Scientist: The target is a GAF domain-containing protein from Saccharopolyspora: MTTSRTSPAITRLSELLRRVPRADMAVLGTTAPVAAVLAHTDERARALEAEQLLLGRGPSVEVAASQRAVLADLHEIRTYWTDFARRARELRLHSLLIVPLEPAFPSGALSLYAHRSRAFDEADEDVVRRNLHALARR

The starting antibody Fv, with heavy (HC) and light (LC) chains each numbered sequentially, is: VH: QVQLVQSGAEVKKPGASVKVSCKAFGYDFTDYAIHWVRQAPGQGLEWVGWIKPFLGLTNYAQKFQGRVTMTRDTSISTAYMELSRLRSDDTAVYYCARGVGDNDPLDIWGQGTMVTVSS VL: DIQMTQSPSSVSASVGDRVTIACRASESIKSKLNWYQQRPGKAPQLLIYAANKLQSGVPSRFSGSGSGTDFTLTINSLQPEDFATYYCQQSKGLTVTFGGGTKLEIK

In silico complex, binder last:
Amino acid sequence: MTTSRTSPAITRLSELLRRVPRADMAVLGTTAPVAAVLAHTDERARALEAEQLLLGRGPSVEVAASQRAVLADLHEIRTYWTDFARRARELRLHSLLIVPLEPAFPSGALSLYAHRSRAFDEADEDVVRRNLHALARR
Amino acid sequence: QVQLVQSGAEVKKPGASVKVSCKAFGYDFTDYAIHWVRQAPGQGLEWVGWIKPFLGLTNYAQKFQGRVTMTRDTSISTAYMELSRLRSDDTAVYYCARGVGDNDPLDIWGQGTMVTVSS
Amino acid sequence: DIQMTQSPSSVSASVGDRVTIACRASESIKSKLNWYQQRPGKAPQLLIYAANKLQSGVPSRFSGSGSGTDFTLTINSLQPEDFATYYCQQSKGLTVTFGGGTKLEIK
């Protein structure tokens, strides 16, 4: 009885990832009403999100709470989120772009990661923001 | 010689605003969060919020949401806390403190700034 | 928010005594608890972080223990400079909360 059909959320996330070619992986998470990973393209991104949700701290949790995006390299923010930074370094992830999902997913965030430093810029953030509604409505 | 130096005492009337400064010395200001904690006379410690100076990202205690604004000027390694619509029960010493990693600890504290609100 | 309850609110003790101060969280905070000392008229100072790790420069007569919801600060062989107010503080989640404080007074 196992369906081979990928969930709509995973399909939409994969389509968005293709629009940001410098991103290596993506994950959707929410802190409310129950903390959960909603979709991911890679187990490494899922693990980073799950660990933040378990701790109740980290860049994706804080983006969801503040409704402000984070665009940074790991070395620029490592002392803010030491557990996250240590884990991300172990996974060789060096750039992050994290965007709030309001209003489509209250308390939600989309996180993009890349292996190389300086992978993302404001143009990538604009691409992501223009496509957020597709993640929520489908 | 890591230290945080705060602006001097303030006396304000109800309804006014106050802006307290916190200047960092001896470390890279953008590497650590700055928390604000207050203490009313004879009372315990109350967390007001934090700012992460590199990003400008903030988080405020619910009690202060809508009345507090935390900012920074990275060119002079200085954090600010502005509290508006002051009431007499805002009378307190306001501390800034450096947060290390997730959820603190708060390892370096400023000397405190007394804010007195009296009619 | 996570509530932090300290007990006792005050304690009287003599130089040389052993004192234990308790802190309880309203939900598990694992080991995300810090202890601070505040002498009269001074800013708080960090004593212990991550429940049981001594901050640099803190005398070994201070120790912390506990995990989950129940934590203790122990001061062995009190010295005159140890008469102060002590606060616990949770470091889990996005917000910070302090315990109500424990005032340690000379008997």
């Amino acid at each position: 009885m196992t369906t081979s059909r990928t969930s709509p959320a995973i399909t939409r996330l994969s389509e968005l990832l293709r629009r940001v070619p410098r991103a290596d992986m993506a994950v959707l998470g929410t802190t409310a009403p129950v903390a959960a990973v909603l979709a991911h393209t890679d187990e490494r991104a899922r693990a980073l999100e799950a660990e933040q949700l378990l701790l109740g701290r980290g860049p994706s949790v804080e983006v969801a709470a503040s409704q402000r995006a984070v665009l940074a390299d790991l070395h620029e923010i490592r002392t803010y989120w030491t557990d996250f930074a240590r884990r991300a370094r172990e996974l060789r992830l060096h750039s992050l772009l994290i965007v709030p999902l309001e209003p489509a997913f209250p308390s939600g965030a989309l996180s993009l990661y890349a292996h190389r430093s300086r992978a993302f810029d404001e143009a990538d953030e604009d691409v992501v923001r223009r496509n957020l509604h597709a993640l929520a409505r489908r | 010689q890591v230290q945080l130096v705060q602006s001097g005492a303030e006396v304000k009337k109800p309804g006014a605003s106050v802006k307290v400064s916190c200047k960092a010395f001896g470390y890279d200001f953008t590497d650590y969060a700055i928390h604000w904690v207050r203490q009313a006379p004879g009372q315990g410690l109350e967390w007001v919020g934090w700012i992460k100076p590199f990003l400008g990202l903030t988080n405020y205690a619910q009690k202060f949401q809508g009345r507090v604004t935390m900012t920074r000027d990275t060119s002079i390694s200085t954090a600010y806390m502005e509290l508006s619509r002051l009431r007499s029960d805002d009378t307190a010493v306001y501390y800034c403190a450096r947060g290390v990693g997730d959820n603190d600890p708060l390892d370096i504290w400023g000397q405190g700034t007394m804010v007195t609100v009296s009619s | 928010d996570i509530q932090m309850t300290q007990s006792p609110s005050s304690v009287s003790a003599s130089v040389g005594d052993r004192v234990t101060i308790a802190c309880r969280a309203s939900e598990s905070i694992k080991s995300k608890l810090n202890w601070y000392q505040q002498r009269p008229g001074k800013a708080p100072q960090l004593l212990i972080y991550a429940a049981n790790k001594l901050q640099s420069g803190v005398p070994s007569r201070f120790s912390g223990s506990g995990s989950g919801t129940d934590f203790t600060l122990t001061i062995n062989s009190l010295q005159p400079e140890d008469f102060a107010t002590y606060y616990c503080q949770q470091s889990k989640g996005l917000t910070v909360t302090f315990g109500g404080g424990t005032k340690l007074e000379i008997k």

Every structure and effect on binding here is computed, not measured.

HC K52 forms a salt bridge with target E62, rests against Y80 and lies near the like-charged R57. Does HC K52F leave binding intact?

Colleague: No, it severely impairs predicted binding, and no reliable pose emerges. Phenylalanine cannot pair with target E62, which probably outweighs any relief of repulsion from R57.

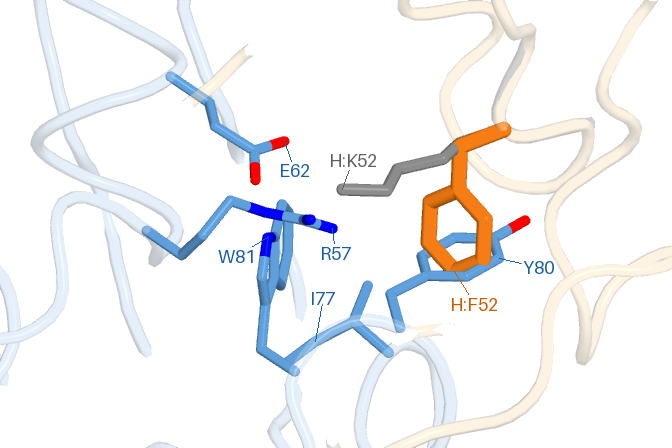
HC K52F is overlaid on the earlier pose near target R57, E62 and Y80, with the old side chain gray, the new orange and target residues blue. Dashes in these pictures mark polar contacts in a single prediction; the text goes by what most predictions agree on, which may be fewer bonds.

Scientist: Briefly: HC K52P, at that same CDR-H2 lysine, and binding?

Colleague: It is predicted to suffer greatly, again without a dependable pose. Proline removes the charge and may also distort the loop.

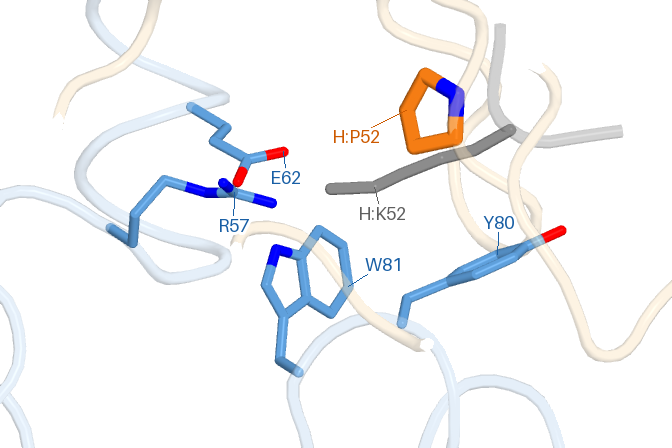
HC K52P is overlaid on the earlier pose beside target R57, E62, Y80 and W81.

Scientist: Is complex formation favoured or disfavoured by HC K52L?

Colleague: Strongly disfavoured in the model, with the antibody's placement uncertain. An aliphatic side chain apparently cannot stand in for lysine's charged tip.

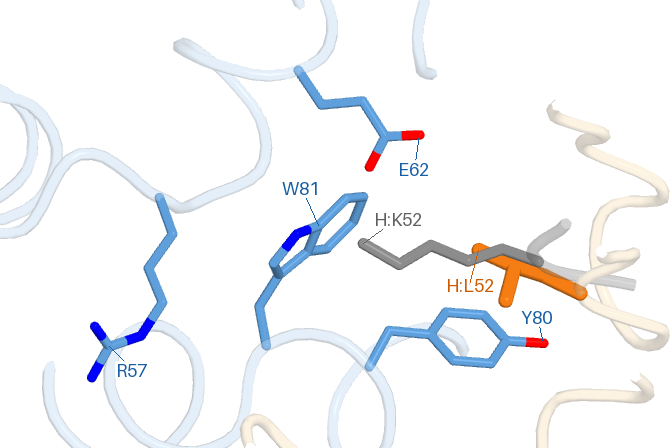
HC K52L is shown with target R57, E62, Y80 and W81.

Scientist: HC T30 makes a backbone hydrogen bond to target Y80, and HC L55 touches target V70. I'm curious whether HC T30N with HC L55F holds the target more firmly than the baseline does.

Colleague: Yes, far more firmly by prediction, and this mutant becomes the baseline. HC N30 keeps the backbone bond. HC F55 contacts target V70, A72, I77, Y80 and W81 and adds a backbone bond to R68, although LC K32 loses its salt bridge to target D83. The ring probably fills that hydrophobic patch better, but neither mutation is tested alone.

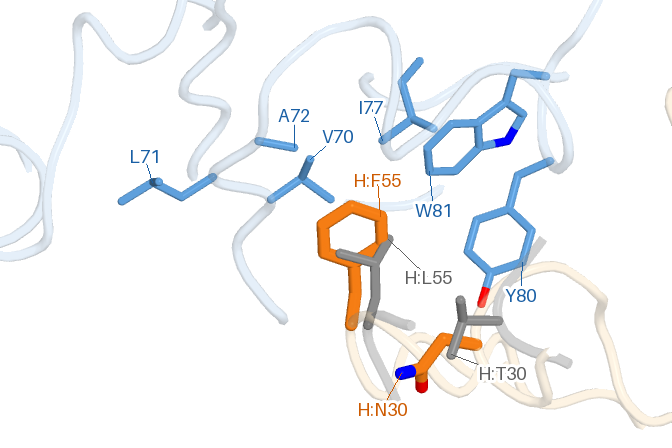
HC L55F and T30N appear with target V70, A72, I77, Y80 and W81.

Scientist: In this baseline, HC D104 in CDR-H3 forms a salt bridge with target R57. Does HC D104M leave binding intact?

Colleague: Yes, predicted binding is essentially untouched, and the baseline stays. Methionine finds no lasting contact, but HC D102 now leans on target R57 and HC G101 bonds to the backbone of target T79, perhaps compensating.

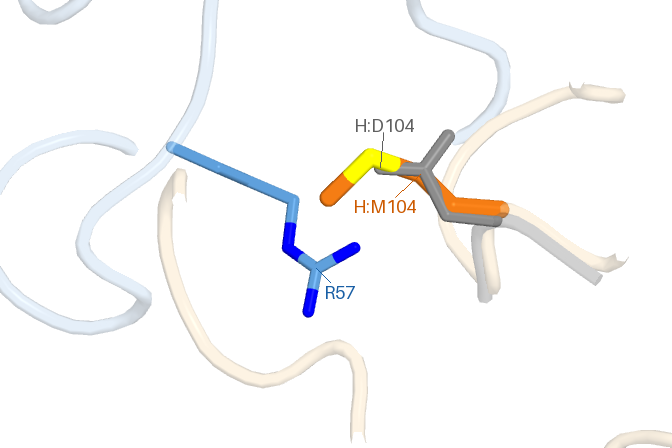
HC D104M is shown with target R57.

Scientist: Its neighbour HC P105 has no stable target contact. Briefly: HC P105D and binding?

Colleague: It improves predicted binding and is carried forward. The aspartate makes no stable contact either, though HC D102 gains packing against target W81. The contacts don't clearly explain the gain.

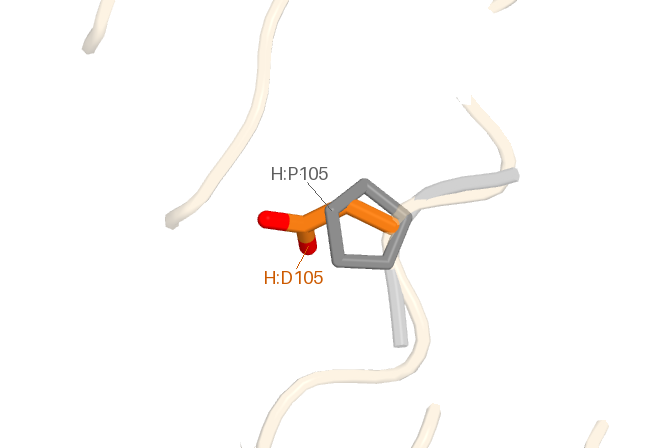
HC P105D is shown with no target residue close enough to draw.

Scientist: HC F54 lies against target E76 and Y80, with a backbone bond to Y80. Is complex formation favoured or disfavoured by HC F54K?

Colleague: Favoured, the model says, so it joins the baseline. Lysine keeps those contacts and adds a salt bridge with target E76. Its long stem plausibly preserves the packing while its charge suits the acidic neighbour.

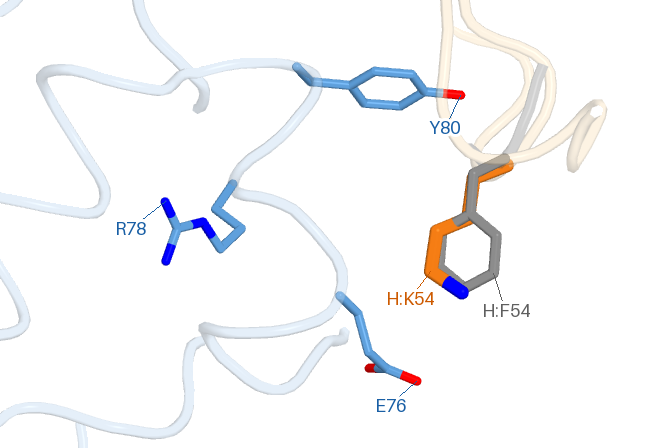
HC F54K appears with target E76, R78 and Y80.

Scientist: HC D31 touches target T79 and makes a backbone bond to it, while HC F55 covers the hydrophobic patch. Would HC D31E with HC F55L hold the target more firmly than the baseline?

Colleague: No, much less firmly in the prediction. HC E31 keeps the bond but loses the packing, HC L55 misses target A72, and the HC K54 salt bridge disappears. Poorer filling of the patch is plausible, though either mutation could contribute.

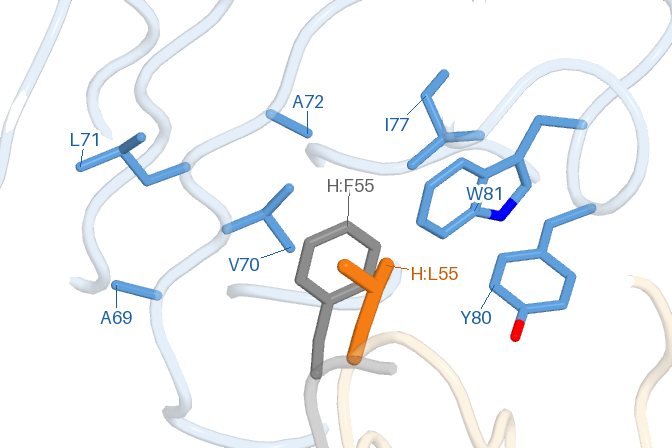
HC F55L is shown with target V70, A72, I77, Y80 and W81.

Scientist: HC K52 pairs with target E62, and HC D104 with target R57. Does HC K52F plus HC D104N leave binding intact?

Colleague: No, predicted binding falls sharply. HC F52 settles against target Y80 and W81, HC N104 only grazes target R57, and both salt bridges vanish. The earlier single mutants make the lost lysine the likelier cause.

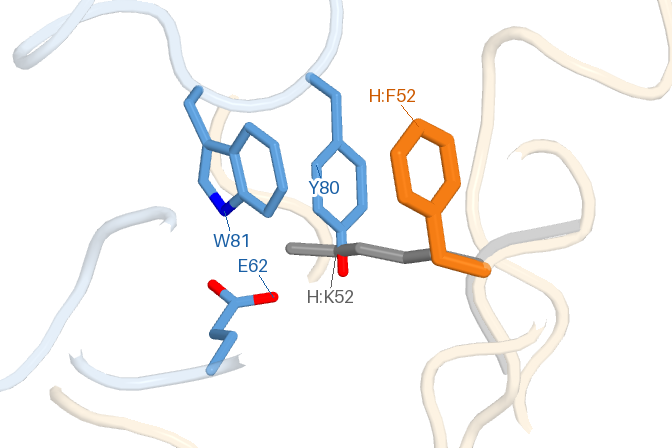
HC K52F appears with target E62, Y80 and W81.

Scientist: HC N30 in CDR-H1 bonds through its backbone to target Y80. Briefly: HC N30W and binding?

Colleague: No appreciable effect is predicted, so asparagine stays. Tryptophan keeps the bond, which presumably needs no particular side chain. HC K54 trades its salt bridge for a hydrogen bond to the backbone of target E76, suggesting that the bridge is replaceable.

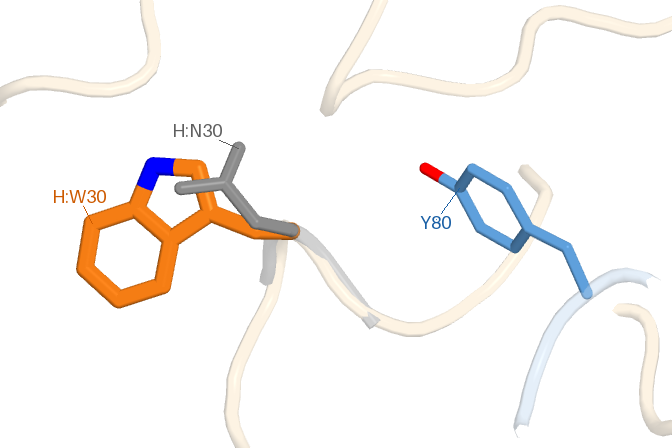
HC N30W is shown with target Y80.

Scientist: HC D102 nestles against target T82 and D83 and hydrogen-bonds to their backbones, despite D83's like charge. Its own backbone bonds to target R57. Is complex formation favoured or disfavoured by HC D102K?

Colleague: Heavily disfavoured by prediction, with no trustworthy pose. Reversing the charge looks attractive beside target D83, but aspartate probably matters as a short hydrogen-bond acceptor, a role lysine's side chain cannot fill.

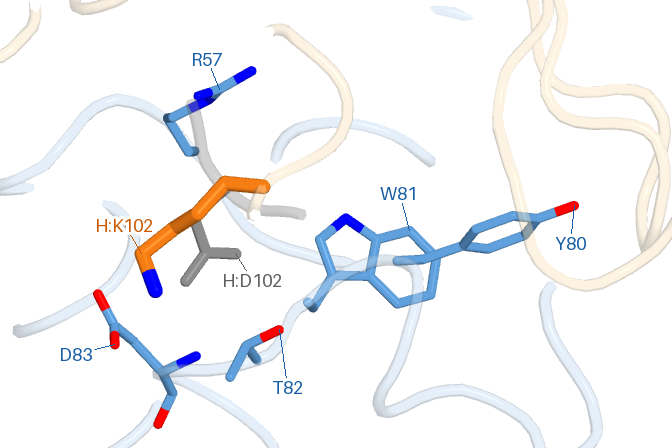
HC D102K is overlaid on the earlier pose near target R57, T82 and D83.

Scientist: HC N103 only brushes target R57. I'd appreciate your insight on HC N103Y together with HC K52F, at the partner of target E62. Is the target held more firmly than by the baseline?

Colleague: No, far less firmly, as modelled. HC Y103 finds no consistent contact, and HC F52 meets target Y80 and W81 without pairing with E62. HC N30 and D31 also lose their backbone bonds. The missing lysine is again the main suspect.

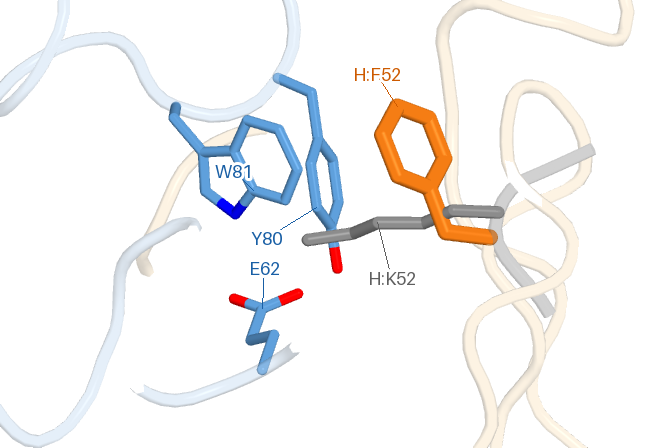
HC K52F is drawn beside target E62, Y80 and W81.

Scientist: HC Y32 scarcely reaches target T79 and Y80. Does HC Y32F leave binding intact?

Colleague: Yes, computed binding is about the same, and the baseline stands. Phenylalanine rests on target T79, and the hydroxyl seems dispensable.

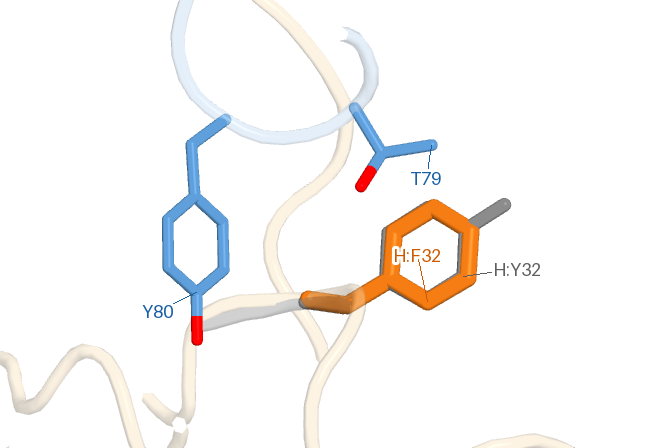
HC Y32F appears with target T79 and Y80.

Scientist: LC G93 in CDR-L3 makes a backbone bond to target R57, and HC F55 occupies the hydrophobic patch. Briefly: HC F55W with LC G93H, and binding?

Colleague: The pair impairs it in the prediction. HC W55 keeps the patch contacts and adds hydrogen bonds to target R68 and L71. However, LC H93 loses the bond to target R57, LC L94 leaves target V61, and HC K54 leaves target Y80. Extra bulk at either site may displace its neighbours.

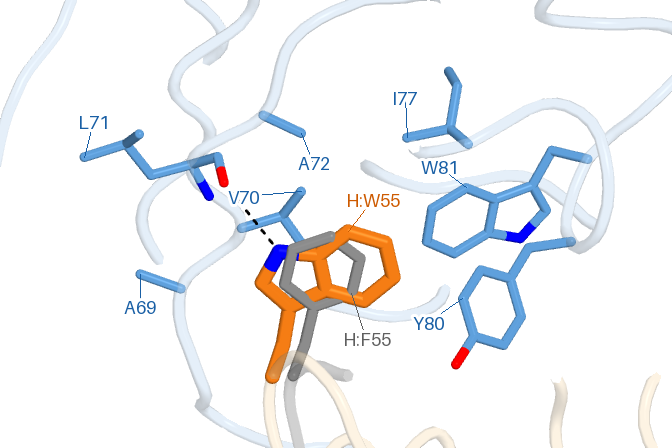
HC F55W is shown with target V70, L71, A72, I77, Y80 and W81.

Scientist: At that same patch, is complex formation favoured or disfavoured by HC F55Y alone?

Colleague: Neither; predicted formation is about unchanged, so phenylalanine stays. Tyrosine contacts target V70, I77 and Y80 but not A72 or W81, and HC K54 parts from target E76. A similarly sized ring apparently suffices without every contact.

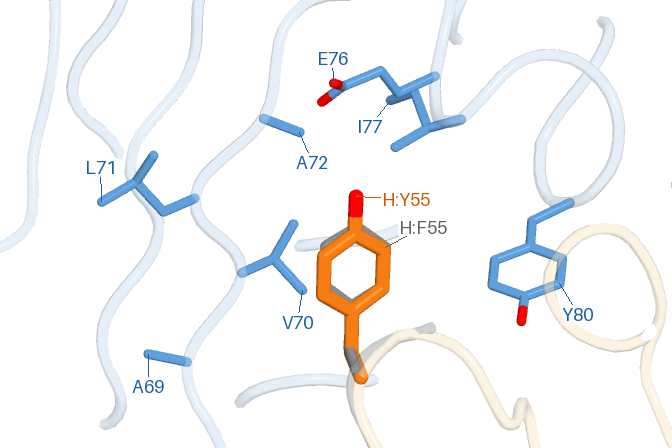
HC F55Y appears with target V70, A72, E76, I77 and Y80.

Scientist: HC K52L with HC D104N replaces the salt-bridge partners of target E62 and R57. I'm curious whether this mutant holds the target more firmly than the baseline.

Colleague: No, its predicted grip is much weaker. HC L52 touches target Y80 and W81, HC N104 hardly meets target R57, and LC S91 and G93 lose their backbone bonds to that arginine. Hydrophobic contact again seems a poor substitute for the lysine's charge.

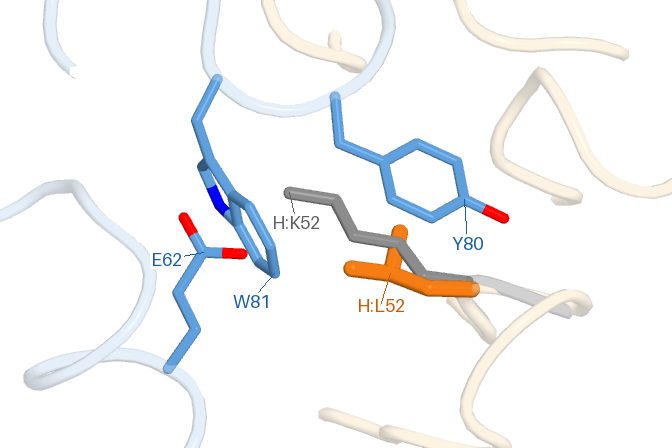
HC K52L is shown with target E62, Y80 and W81.

Scientist: HC F55L with LC G93Y changes the ring on the hydrophobic patch and the glycine bonded to target R57. Does that leave binding intact?

Colleague: No, it badly impairs modelled binding. HC L55 loses target A72, LC Y93 only skims target R57, and HC L57 loses target V63 and S66. Both an underfilled patch and a crowded CDR-L3 could be responsible.

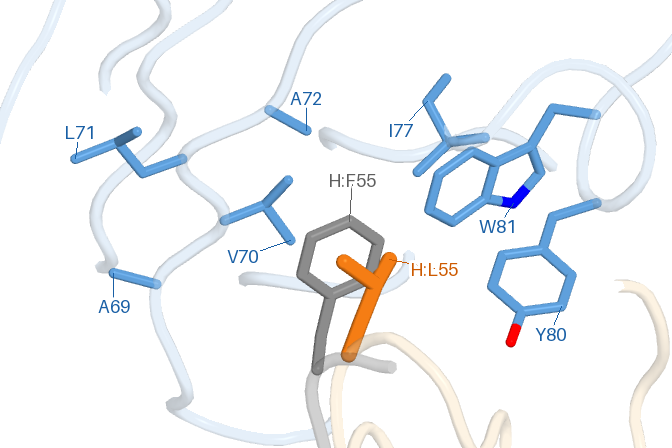
HC F55L is drawn beside target V70, A72, I77, Y80 and W81.

Scientist: Which design ranks best overall?

Colleague: The one carrying HC T30N, F54K, L55F and P105D. It is predicted to bind far better than the start, with a confidently modelled interface: VH: QVQLVQSGAEVKKPGASVKVSCKAFGYDFNDYAIHWVRQAPGQGLEWVGWIKPKFGLTNYAQKFQGRVTMTRDTSISTAYMELSRLRSDDTAVYYCARGVGDNDDLDIWGQGTMVTVSS VL: DIQMTQSPSSVSASVGDRVTIACRASESIKSKLNWYQQRPGKAPQLLIYAANKLQSGVPSRFSGSGSGTDFTLTINSLQPEDFATYYCQQSKGLTVTFGGGTKLEIK

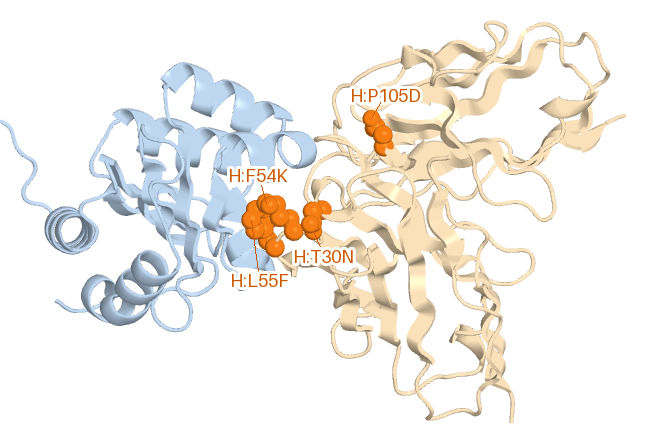
The whole final complex shows the target in pale blue and the binder in pale orange, with side chains that differ from the start as orange spheres.

Scientist: What does this target want from a binder?

Colleague: The predictions favour a CDR-H2 that combines charge with packing: lysine at HC 52 facing target E62, lysine at HC 54 near target E76, and phenylalanine or tyrosine at HC 55 on the patch around target V70, I77 and Y80. In CDR-H3 they favour aspartate at HC 102 against the backbone of target T82 and D83, and aspartate over proline at HC 105, for unclear reasons. HC 30, 32 and 104 each tolerate the single mutation tried there.

They argue against hydrophobic residues or proline at HC 52, and against lysine at HC 102. Leucine at HC 55 and bulky replacements for LC G93 also look unfavourable, though that evidence comes only from double mutants.